# A nanobody against the tail of a bacterial peptidase domain

The starting design is a nanobody that sits on the C-terminal stretch of a peptidase S24/S26A/S26B/S26C domain-containing protein from a Gammaproteobacteria bacterium. Every structure and outcome here reflects a prediction model's view of the interface, not an experiment.

Target: MSDTDIKAQIEAELAQGSCAASELIALQVIGDSMEPEFKHGAIVVIDQDAVIRDRVYVLVMIEGGLALRQLLIEDERYIIQPLNDAYMHERQEVPQSALKGVIVQQTPPKGRRKDRIIYTYES

Starting nanobody: QVQLVESGGGLVQPGGSLRLSCAASGFTFSDYAMNWYRQVPGQGLEWVTSISDDGGTRYADSVKGRFTVSRDNPKSTVSLQMNSLKPEDTGVYYCMALSDDDYDDEHWGQGTQVTVSS

Computed backbone of the complex, before any changes:
């Protein structure tokens, strides 16, 4: 059972002003499977068009729905894993088609705009 | 005009220490959250640590227990004490400032090189 039950319908208020971020969505982190990096209640911004590469944090479709995981690329295989050691049994291989986007920003729980963390990934 | 200037980088052996400093001007320093990011050649920027306007700190897991961030609001500086340095800490370290104003983008310094090598 995935402990991250992210409602894909939670639309971000990221599209403000004249610049809409149509390939970006905001989701709330539910559960503790990605601690310590992502805490329950954090808001993540997902870039659905980002290049997939080793060690990025991803939105991924697994049994039970969408989850947030770290991606490892090993010998051309896509391995996803939680960051919290208590969930290491959920480490698994997935097809590339299960990867739905890359986390590019987070705001911690109850965080302000000035508290955000930006994730950039070289192509 | 906003300016952030990092200093204190250098070459150090594994296990060594360095202290980075970032001098800020052109904005009300006490209103901003201050951040350190680092960049390894061929990779993107990696968040290292943040210190909020009220002094609260957060650290990337890879540096917890080894790095300590602090700020001195009267002097408009943020500092990063780096201990127990590892080769994987090598990179260009950037100071970055964030406000709550929707029309105020992040402000970046020009970076200081840290090299951890035997």

Residues are numbered sequentially along each chain, not by an antibody scheme. The nanobody's CDR loops face a basic patch on the target, made of Arg112, Arg113, Lys114 and Arg116. Its framework residues Tyr37 and Trp47 lie against the adjoining target strand, at Ile118 and Ile117.

## CDR3 and the basic patch

The first step is D100F. The binder's Asp100 packs against target Lys114, forms a salt bridge with it, and hydrogen-bonds to the backbone of Arg113 and Lys114. What should we predict for target engagement?

Probably much weaker engagement, and the model cannot place the variant with confidence. Phenylalanine has neither a charge nor a side-chain hydrogen-bond acceptor, so it presumably cannot stand in for the carboxylate.

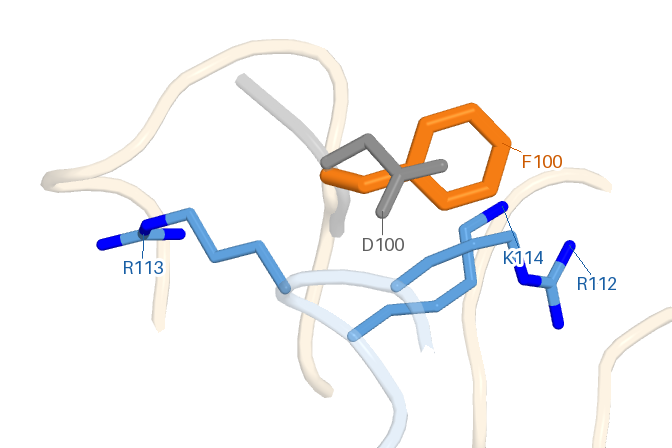
D100F on the earlier pose, with the old side chain gray, the new one orange, and target Arg112, Arg113 and Lys114 blue. Only one of the repeated predictions is pictured each time, with dashes for its possible hydrogen bonds; a bond that most other predictions lack is treated as absent in the text.

The binder's Ser99 only grazes target Arg113, Lys114 and Arg116. Is S99T predicted to bind more weakly or more strongly than the best design so far?

Far more weakly, most likely, with no reliable pose. Such light contacts do not explain this, though an extra methyl group might disturb the shape of the loop.

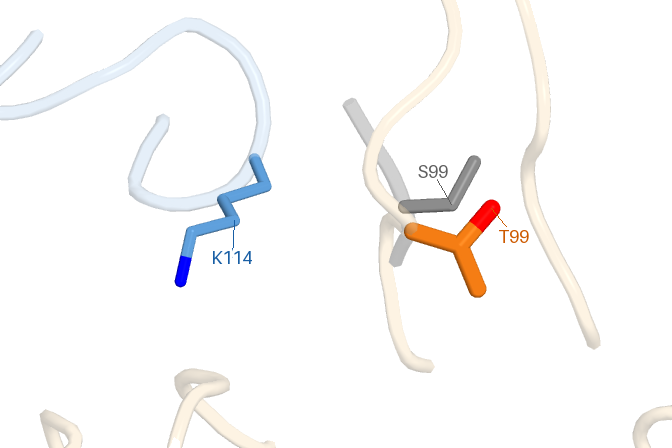
S99T beside target Lys114.

L98Q/S99Q/D100R changes both of those positions along with the binder's Leu98, which packs against target Lys114 and Arg116. In the model, does the complex tighten or loosen?

The modelled complex loosens greatly, and no dependable arrangement emerges. Arginine facing a positive patch is a plausible cause, but the three edits cannot be separated.

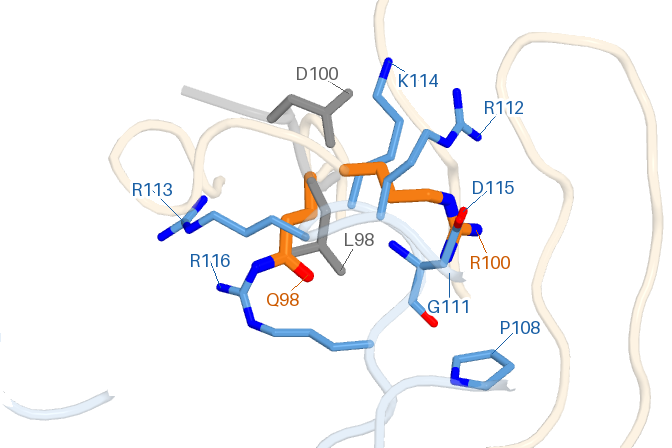
D100R and L98Q on the earlier pose, near target Pro108 and the stretch from Gly111 to Arg116.

## CDR1 and CDR2 alongside CDR3

R58S/D100N replaces the Asp100 carboxylate with an amide and shortens the binder's Arg58, which hydrogen-bonds to the backbone of target Asp115. Is the binder expected to become stickier?

No, likely far less sticky, and its placement becomes uncertain. Asparagine keeps aspartate's shape, so the missing charge may matter, although R58S could share the blame.

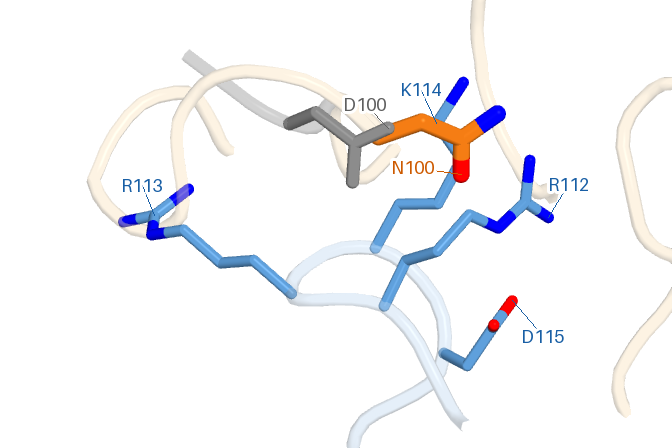
D100N on the earlier pose, with target Arg112 through Asp115.

Imagine D31N/R58Q/D100Q, which alters the same two residues plus the binder's Asp31, whose backbone hydrogen-bonds to target Lys114. How would its computed affinity compare?

Predicted affinity is much lower, without a trustworthy pose. Two acids disappear near a basic surface, which could weaken attraction, but no edit is tested alone.

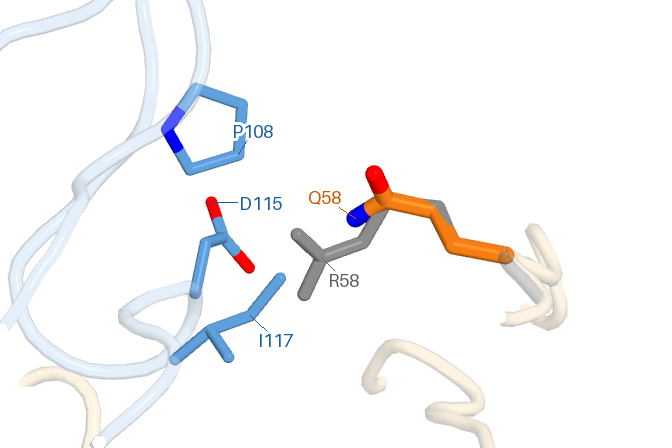
R58Q on the earlier pose, with target Pro108, Asp115 and Ile117.

The binder's Asp53 forms salt bridges with target Arg112 and Lys114 and packs against the latter. What does D53N do to predicted engagement?

Engagement is probably much weaker, and the model settles on no pose. This single edit preserves size while removing charge, which suggests that the salt bridges are important.

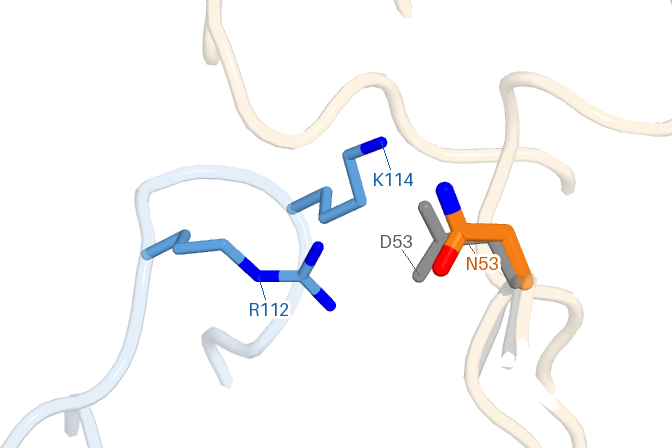
D53N on the earlier pose, with target Arg112 and Lys114.

D31N/S99Y/D100H revisits three binder residues around target Lys114: the backbone partner Asp31, the lightly touching Ser99 and the salt-bridging Asp100. Would predicted binding be weaker or stronger?

Much weaker, most likely, again without a convincing complex. The result is consistent with a need for small serine at 99 and an acid at 100, though it isolates neither.

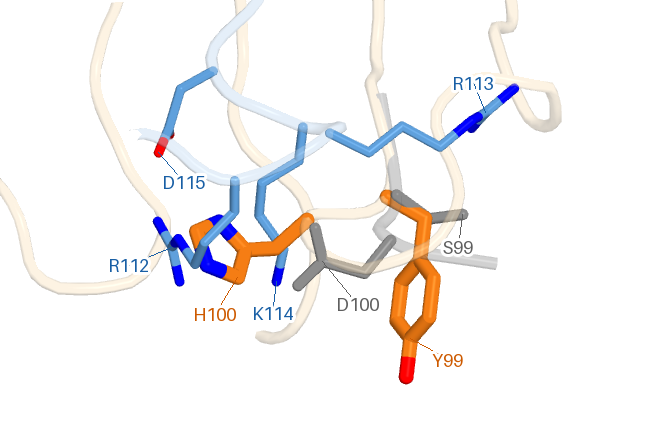
D100H and S99Y on the earlier pose, with target Arg112 through Asp115.

The binder's Ala33 packs against target Lys114, and its Asp102 forms a salt bridge with Arg113. Does A33L/D102T tighten or loosen the modelled complex?

In the model it loosens drastically, leaving the pose unresolved. Leucine may crowd the lysine, though threonine's part is unknown.

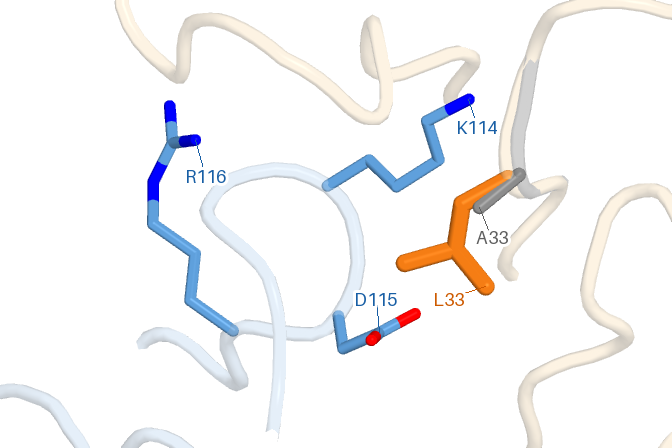
A33L on the earlier pose, with target Lys114, Asp115 and Arg116.

A33D/D53H/D101L changes two binder neighbors of target Lys114, Ala33 and Asp53, plus Asp101, whose backbone hydrogen-bonds to Arg113. Should we expect a stickier binder?

No, likely a far less sticky one, which the model cannot dock reliably. Losing the Asp53 charge might suffice, and a new acid at 33 does not rescue this combination.

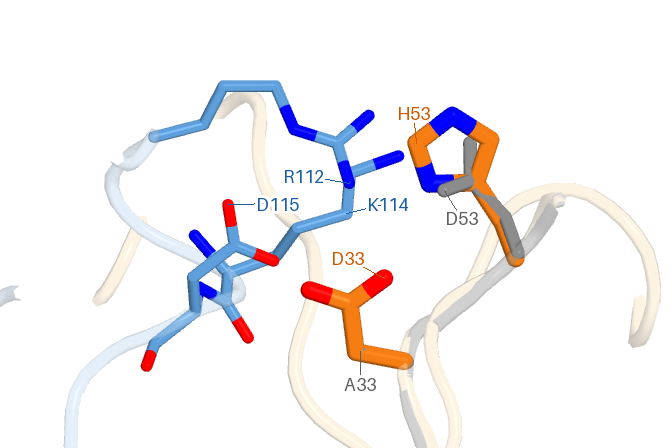
A33D and D53H on the earlier pose, with target Arg112, Lys114 and Asp115.

Now picture N35H/D102N. The binder's Asn35 has no lasting target contact, while Asp102 pairs with target Arg113. How would the expected affinity compare with that of the best design so far?

Predicted affinity is higher, and both edits carry forward. His35 hydrogen-bonds to the target's Lys114 backbone and packs against Asp115, while Asn102 hydrogen-bonds to Arg113. Elsewhere, the binder's Trp47 meets target Glu37, its Ser52 hydrogen-bonds to Asp115, and its Arg58 trades the Asp115 bond for packing against Pro108. Histidine's longer reach may help, but the credit belongs to the pair.

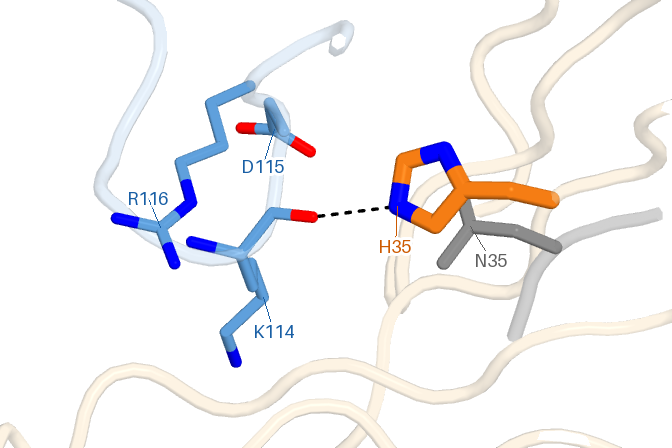
N35H with target Lys114, Asp115 and Arg116.

## The CDR2 flank and the rest of CDR3

Y59F removes a hydroxyl from the binder's Tyr59, which makes no persistent contact with the target. What is the predicted effect on engagement?

Probably little change, so the edit is not kept. Phe59 also stays clear of the target, which likely explains the indifference, although the binder's Asp100 stops packing against target Arg112.

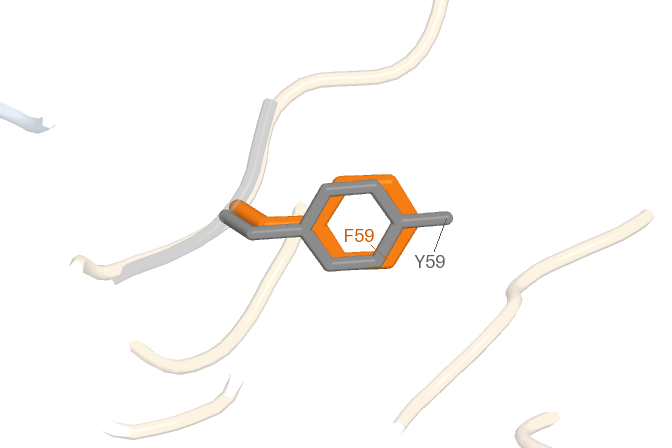
Y59F, with no target residue near enough to draw.

Y59F/N102P/D105E repeats that edit with two others. The binder's Asn102 hydrogen-bonds to target Arg113, while Asp105, like Tyr59, has no regular partner on the target. Is this variant predicted to bind more weakly or more strongly?

More strongly, most likely, and all three edits join the best design so far. Pro102 only brushes Arg113, and neither Phe59 nor Glu105 engages the target, so contacts do not explain the gain. Proline might stiffen CDR3 in a useful shape, but it is not tested alone.

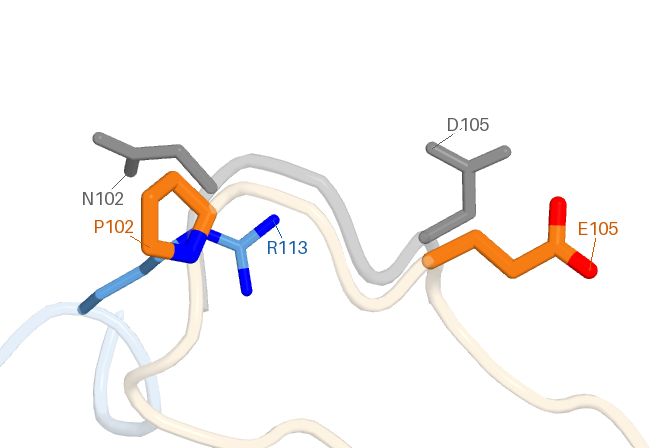
N102P and D105E with target Arg113.

The binder's Arg58 now rests against target Pro108. In the model, does R58K tighten or loosen the complex?

The computed complex loosens sharply. Lys58 still lies against Pro108. The binder's Leu45 gains a backbone-to-backbone hydrogen bond with target Thr120 and its Glu106 packs against Ile118, while its Leu98 loses packing with Arg113. These shifts hardly account for so large a drop, though lysine's concentrated charge may suit this nonpolar spot poorly.

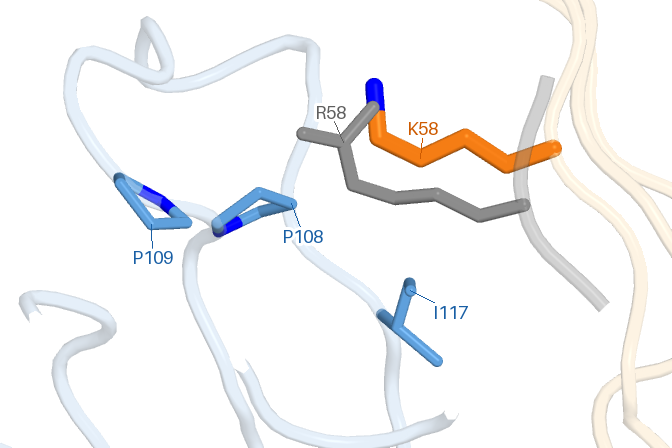
R58K with target Pro108, Pro109 and Ile117.

Consider S50P/S99L/D101E. The binder's Ser50 skims target Ile117, and the backbones of Ser99 and Asp101 now both hydrogen-bond to Arg113. Is this variant expected to be stickier?

No, likely much less sticky, with no credible pose. Proline could distort the strand entering CDR2, and leucine enlarges position 99, where even threonine fares badly. Either might be responsible, and D101E cannot be judged separately.

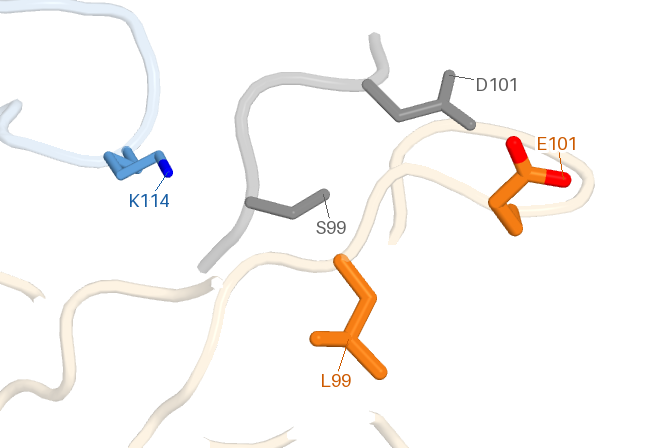
S99L and D101E on the earlier pose, with target Lys114.

Suppose the only difference from the best design so far is R58I, replacing the arginine that lies against target Pro108. How would the modelled affinity compare?

Predicted affinity is higher, and the edit is kept. Ile58 packs against target Ile117 instead, while the binder's Asp104 loses a backbone hydrogen bond to Arg113. A branched hydrocarbon probably suits this nonpolar surface better than either arginine or lysine.

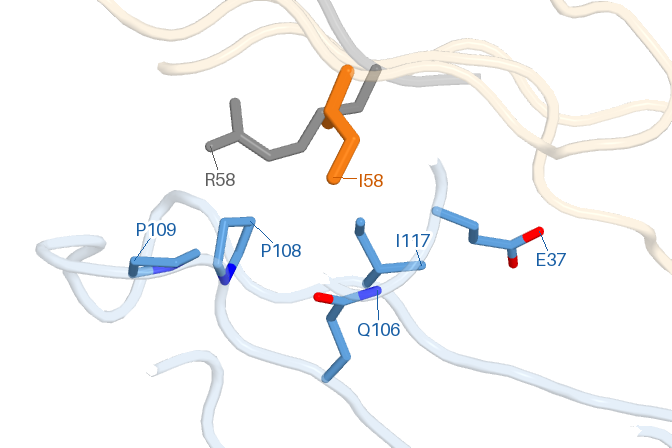
R58I with target Glu37, Gln106, Pro108, Pro109 and Ile117.

## The whole interface

The best design overall carries N35H/R58I/Y59F/D102P/D105E. It has a confidently modelled interface and is predicted to bind far better than the starting nanobody.

Final nanobody: QVQLVESGGGLVQPGGSLRLSCAASGFTFSDYAMHWYRQVPGQGLEWVTSISDDGGTIFADSVKGRFTVSRDNPKSTVSLQMNSLKPEDTGVYYCMALSDDPYDEEHWGQGTQVTVSS

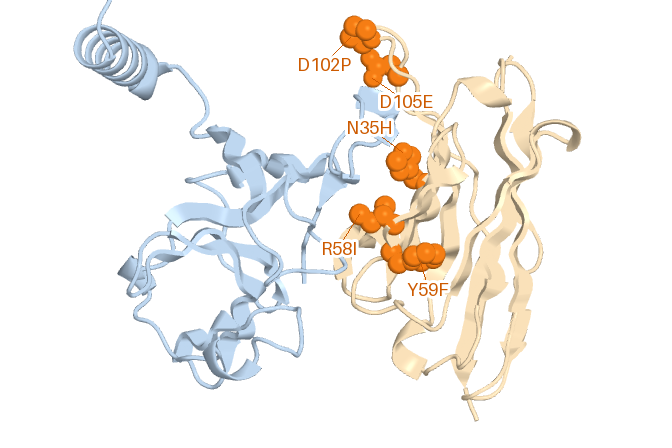
The final complex, with the target pale blue, the binder pale orange and the changed side chains as orange spheres.

The predictions favor a binder that surrounds target Lys114 with acids at 53 and 100, with Asp100 also holding Arg112 and the neighboring backbone. Small Ala33 and nonpolar Leu98 pack against the same lysine, and Glu106 pairs with target Arg116. The predictions also favor serine at 99 and, in combination with other edits, histidine at 35 and proline at 102, so not every salt bridge needs preserving.

Along the target strand, the favored design has the binder's Trp47 and a nonpolar Ile58 against Ile117, with Tyr37 bonding to the Ile118 backbone. The predictions argue against removing the charge at 53 or 100, enlarging Ser99, or putting lysine at 58, and more tentatively against anything larger than alanine at 33.